User: The target is a group-specific protein from the Bacillus cereus group.

Target sequence: MEIEALIVQPKEDVLICNLPCTLEVFEGVLGGNVSLMDLPYGYVLICKENKGKQINKVILKRNIEDTFIVVKKDGETGSVMGVKEEKDLLVDIFSKEHIVEEDFDVLVNVLC

Starting nanobody sequence: EVQLVESGGGLVQAGGSLRLSCVASGIDVDNEVMAWYRQPPGNERDWVATIIGSSTKYADSVKGRFTVSRDNAKNTLYLQMNSLEPEDTATYYCWDANYDIWGQGTLVTVSS

Advisor: Every structure and binding effect described here is a computer prediction, not a measurement.

User: What does I52R+S55N do in the nanobody's CDR2?

Advisor: Computed binding goes down sharply. In the parent sequence, Ile52 rests against target Ile7 and Gln9, its backbone hydrogen-bonding to Gln9, while Ser55 meets target Glu12. The mutant has no reliable placement on the target. A long, charged arginine may suit this partly nonpolar patch poorly, though the two effects cannot be separated.

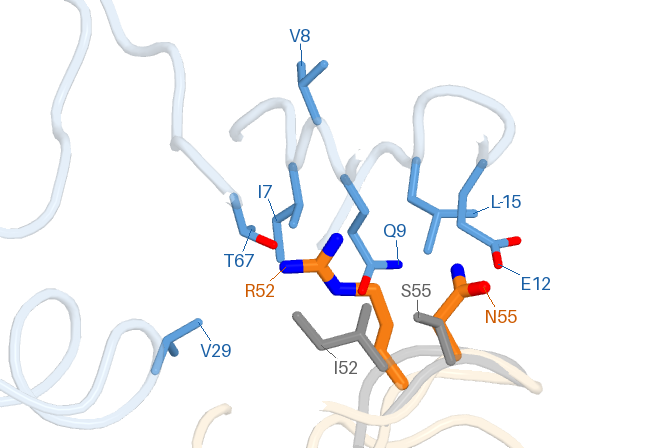
I52R+S55N overlaid on the parent pose, with old side chains gray, new ones orange and target residues, including Ile7, Gln9 and Glu12, blue. Dashes in these pictures mark polar contacts in a single prediction; only those that persist from model to model count as bonds in the text.

User: What about I52W+S54F in the same loop?

Advisor: This design is predicted to bind much more weakly. Large aromatics replace both Ile52 and Ser54, which only grazes target Glu12, and no dependable complex emerges. Tryptophan keeps position 52 hydrophobic, so bulk at either site may be the difficulty.

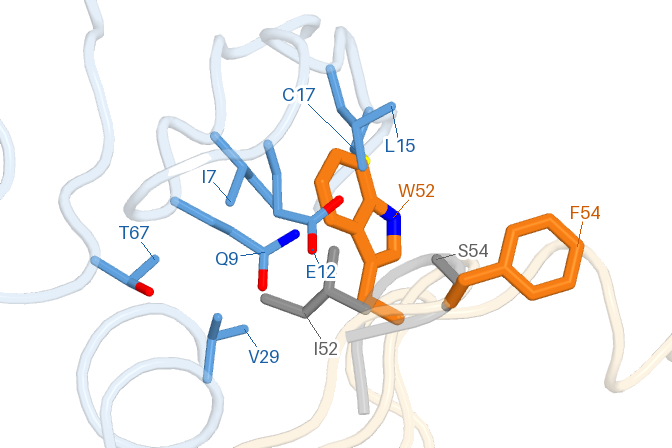
I52W+S54F overlaid on the parent pose near target Ile7, Gln9 and Glu12.

User: And V33F+K57H, spanning CDR1 and CDR2?

Advisor: Computed binding falls steeply. Binder Val33 sits against Val29 in a target helix, and Lys57 forms a salt bridge with target Asp66. Phenylalanine could crowd the helix, and a mostly neutral histidine would weaken the charge pairing, but the mutant's placement is too uncertain to tell.

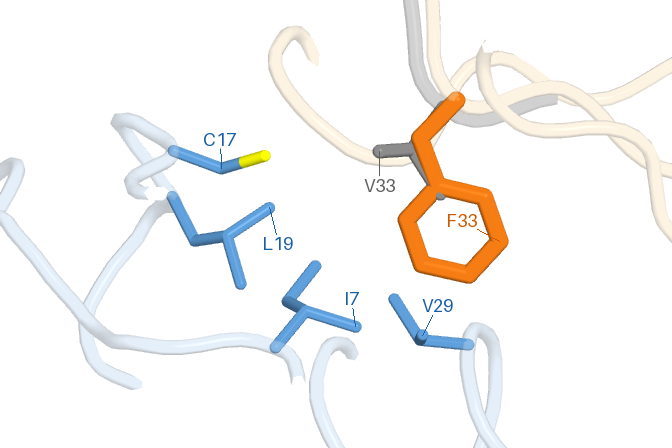
V33F overlaid on the parent pose among target Ile7, Cys17, Leu19 and Val29.

User: How does I52F+S55D fare?

Advisor: It is predicted to bind far more weakly, with no settled binding mode. Phenylalanine may not fit where isoleucine meets target Ile7, and aspartate could be repelled by target Glu12. Three unfavorable pairs now share the loss of Ile52, which suggests that it matters without isolating its effect.

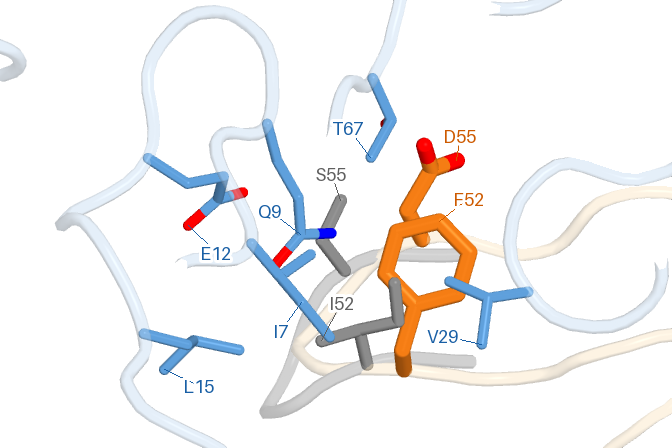
I52F+S55D beside target Ile7, Gln9 and Glu12.

User: What happens with N98D in CDR3?

Advisor: Computed binding goes down. Asn98 hydrogen-bonds to the backbone of target Asn18, in a strand. Aspartate still touches that residue but loses the bond and brings a negative charge close to target Glu2. Together these probably outweigh a new contact between binder Val33 and target Cys17.

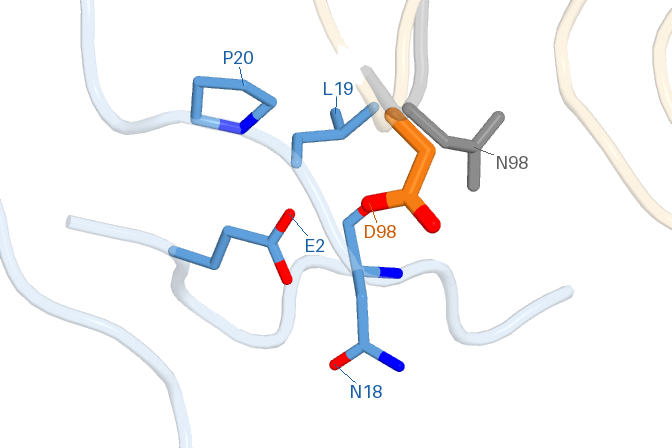
N98D with target Glu2, Asn18, Leu19 and Pro20.

User: What about W95T, also in CDR3?

Advisor: The design is predicted to bind much more weakly. Trp95 covers Val25, Gly28 and Val29 on the target helix, where glycine's lack of a side chain leaves room for a broad ring. Threonine is probably too small to span that surface, and the mutant cannot be placed reliably.

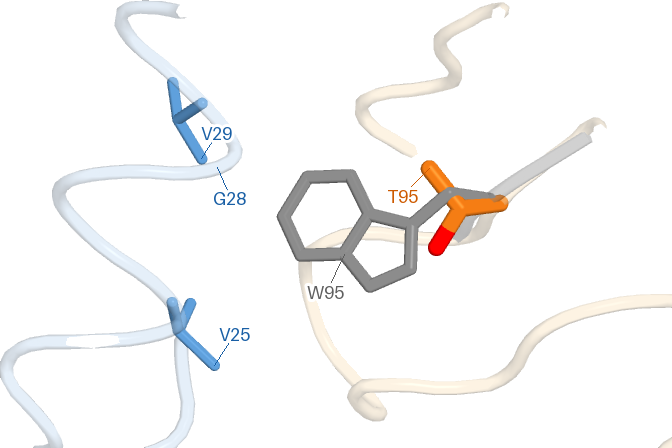
W95T overlaid on the parent pose at target Val25, Gly28 and Val29.

User: Further along CDR3, what does D100L do?

Advisor: It sends computed binding down a long way. Both aspartate and leucine lie against target Val25, so the local contact does not explain the result. Elsewhere, binder Ile52 loses its packing and hydrogen bond with target Gln9, and binder Trp95 loses target Val29. Binder Val33, Asp60 and Asn98 gain contacts with target Leu19, Lys53 and Glu2, respectively, suggesting a shifted interface that costs more than it gains.

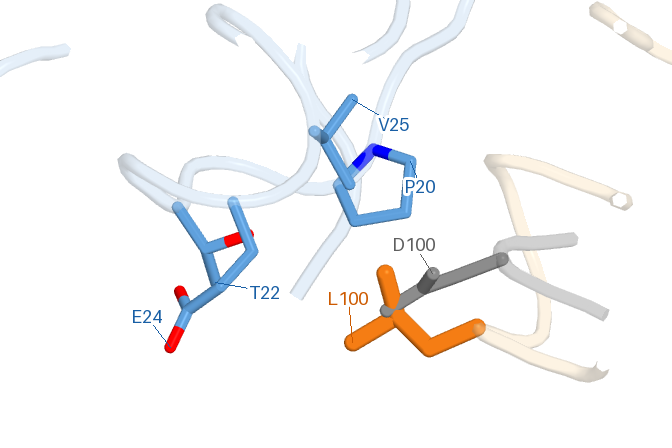
D100L near target Pro20, Thr22, Glu24 and Val25.

User: How about T50P+N98Q, in CDR2 and CDR3?

Advisor: This pair is predicted to bind more weakly. Thr50 hydrogen-bonds to the backbone of target Val29, which proline only brushes. Gln98 lies against target Glu2 and gives up the bond to the Asn18 backbone. Binder Val33 picks up target Cys17, but losing either hydrogen bond could account for the decline.

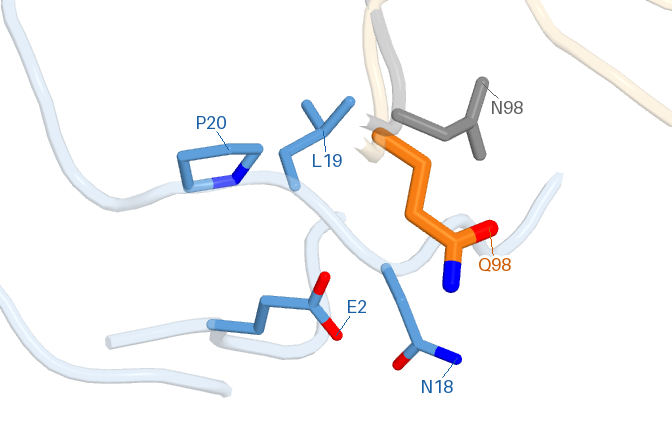
N98Q beside target Glu2 and Asn18.

User: What is the effect of K57E+A97L?

Advisor: Computed binding drops sharply, and the complex becomes uncertain. K57E reverses the charge facing target Asp66. Ala97, in CDR3, lightly touches target Leu19, Pro20, Val25 and Val29, where leucine may not have room. Repulsion, crowding or both could be responsible.

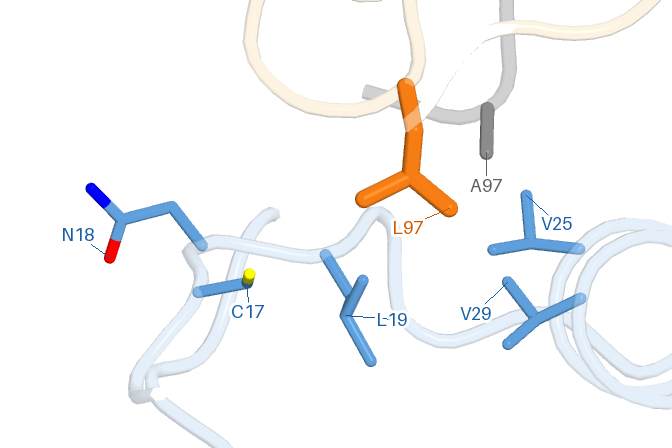
A97L among target Leu19, Val25 and Val29.

User: And S55K+A97Y?

Advisor: The nanobody is predicted to bind far more weakly. Lysine could in principle pair with target Glu12, which Ser55 contacts, but tyrosine puts a large ring where only alanine's methyl group sits. There is no trustworthy pose to show what either does.

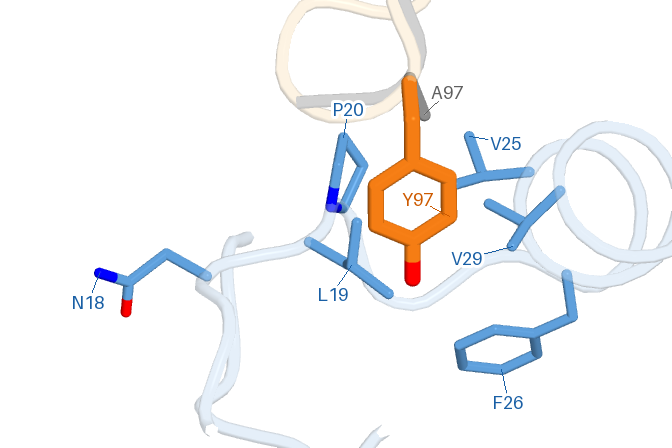
A97Y overlaid on the parent pose near target Leu19, Pro20, Val25 and Val29.

User: What does A97V do by itself?

Advisor: Computed binding again goes down steeply, with no clear docking arrangement. This isolates position 97. Valine chemically matches target Leu19, Val25 and Val29, so its size or branching is the likely problem. Light contact need not mean spare room.

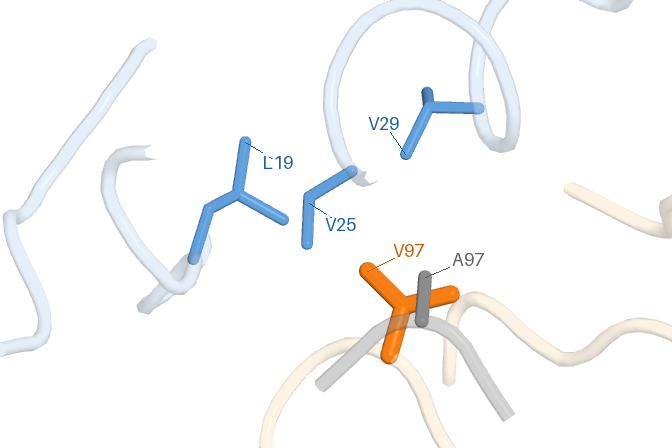
A97V facing target Leu19, Val25 and Val29.

User: What does S55G do by itself?

Advisor: This design is predicted to bind more tightly and becomes the parent sequence. Where Ser55 presses against target Glu12, glycine only skims Gln9 and Glu12, and neighboring binder Ser54 gains a hydrogen bond to Glu12. Removing the side chain and freeing the backbone may let CDR2 settle more comfortably against these target loop residues.

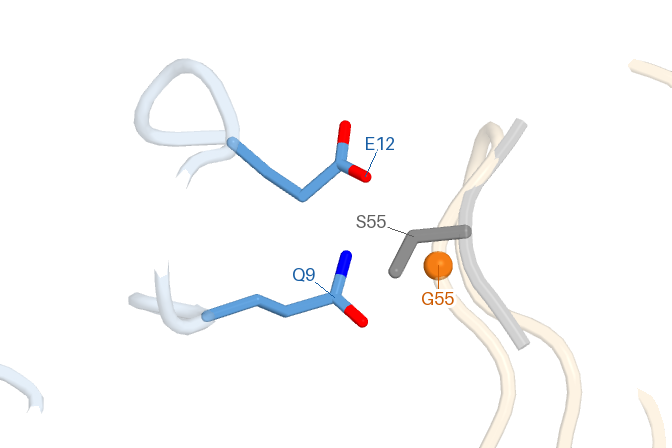
S55G next to target Gln9 and Glu12.

User: With S55G carried forward, how does A97V fare?

Advisor: Computed binding falls far below that of the new parent sequence. Ala97 still grazes the same hydrophobic target residues, and valine again leaves the pose unresolved. The CDR2 mutation apparently creates no extra room here.

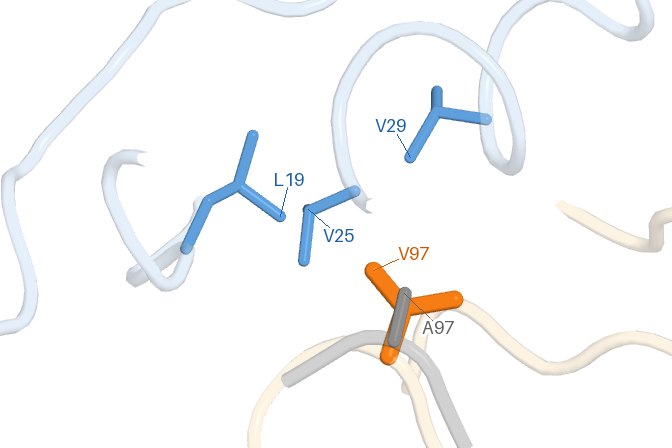
A97V with target Leu19, Val25 and Val29.

User: What about W95S?

Advisor: It is predicted to bind much more weakly. In this parent sequence, Trp95 lies over target Val25 and Gly28, whereas the serine mutant has no convincing placement. As with threonine, a small polar side chain seems unable to replace the ring.

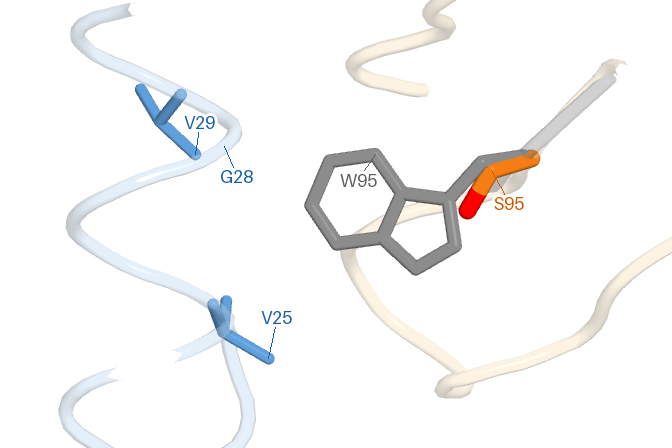
W95S overlaid on the parent pose at target Val25, Gly28 and Val29.

User: What happens with T50L?

Advisor: Computed binding goes down by a large margin. Here Thr50 hydrogen-bonds to the backbone of target Gly28 and rests against Val29. Leucine is bulkier and has no hydroxyl, so it plausibly loses the bond and crowds the helix, although its contacts cannot be assigned.

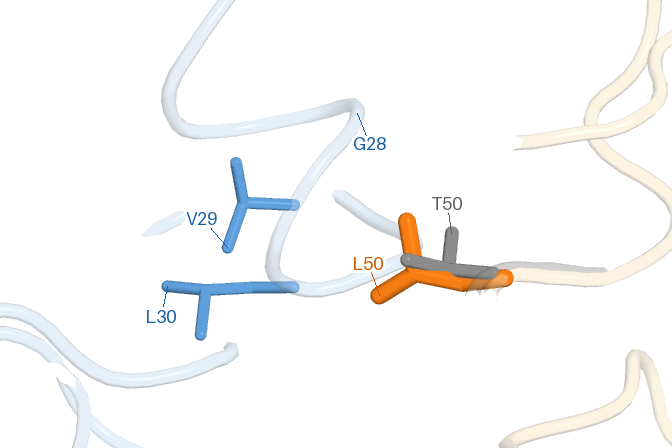
T50L overlaid on the parent pose beside target Gly28, Val29 and Leu30.

User: And A97L as a single mutation?

Advisor: The design is predicted to bind far more weakly. Alanine's light contacts with target Leu19, Pro20, Val25 and Val29 give way to an ill-defined complex. Leucine is thus unfavorable even without K57E, consistent with a tight size limit.

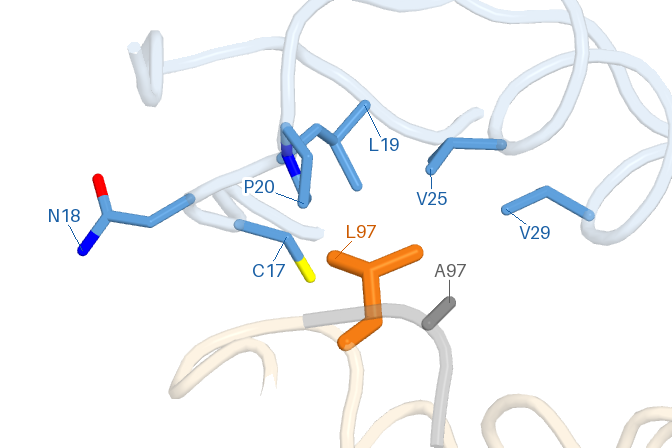
A97L near target Leu19, Pro20, Val25 and Val29.

User: How does S54R+K57N in CDR2 compare?

Advisor: Computed binding goes up, and both mutations join S55G in the parent sequence. Arg54 only brushes target Glu12, losing serine's hydrogen bond. Lys57 touches target Leu30 and pairs with Asp66 but also lies near the target's positive Lys48, while Asn57 makes no consistent contact. Elsewhere, binder Val33 gains packing with target Leu19, and framework Tyr37 with target Gly28.

Relief of the lysine repulsion may help, as may a loose attraction between Arg54 and target Glu12, but neither mutation can be credited alone. The salt bridge appears dispensable in this setting.

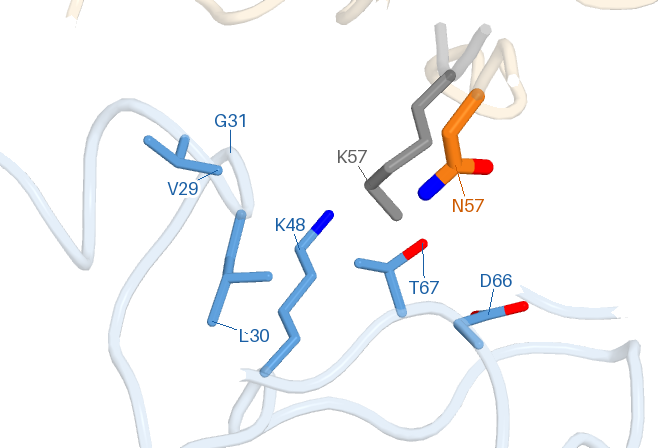
K57N with target Leu30, Lys48 and Asp66.

User: What does N98T do on that background?

Advisor: Computed binding is essentially unchanged, and the parent sequence keeps Asn98. Threonine also hydrogen-bonds to the backbone of target Asn18. Since aspartate and glutamine both lose that bond, the position seems to suit a short, neutral hydrogen-bond donor.

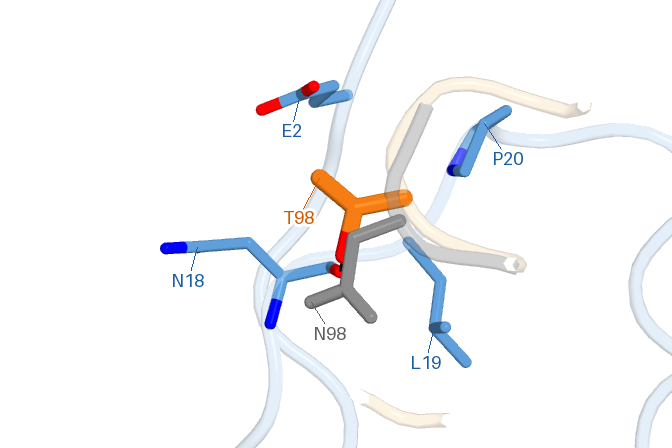
N98T beside target Glu2, Asn18, Leu19 and Pro20.

User: Which design is best overall?

Advisor: The one carrying S54R+S55G+K57N, which is predicted to bind much more tightly than the starting nanobody and has a confidently modelled interface.

Its sequence is: EVQLVESGGGLVQAGGSLRLSCVASGIDVDNEVMAWYRQPPGNERDWVATIIGRGTNYADSVKGRFTVSRDNAKNTLYLQMNSLEPEDTATYYCWDANYDIWGQGTLVTVSS

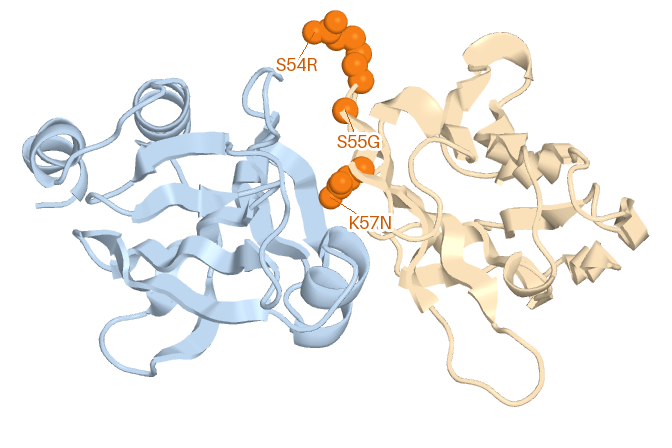
The whole final complex, with the target pale blue, the binder pale orange and the side chains changed by S54R+S55G+K57N as orange spheres.

User: What does this target want from a binder?

Advisor: The predictions favor a close fit around the target helix from Val25 to Gly31. Binder Trp95 supplies a broad aromatic face that small polar residues do not replace. Val33 reaches target Cys17, Leu19 and Val29, framework Trp47 covers target Gly31, and Tyr37 and Thr50 hydrogen-bond to the helix backbone. Position 97 is best kept as small as alanine, and leucine is disfavored in place of either Thr50 or Asp100.

Beyond the helix, they favor asparagine or threonine at binder position 98 to bond with the target's Asn18 backbone, avoiding a negative charge near its Glu2. They also support keeping Ile52 against target Ile7 and Gln9, although the evidence against larger residues there, and at Val33, comes only from paired mutations. The predicted gains lie in CDR2: glycine at 55, and arginine at 54 together with a neutral asparagine in place of the Lys57 that sits near target Lys48.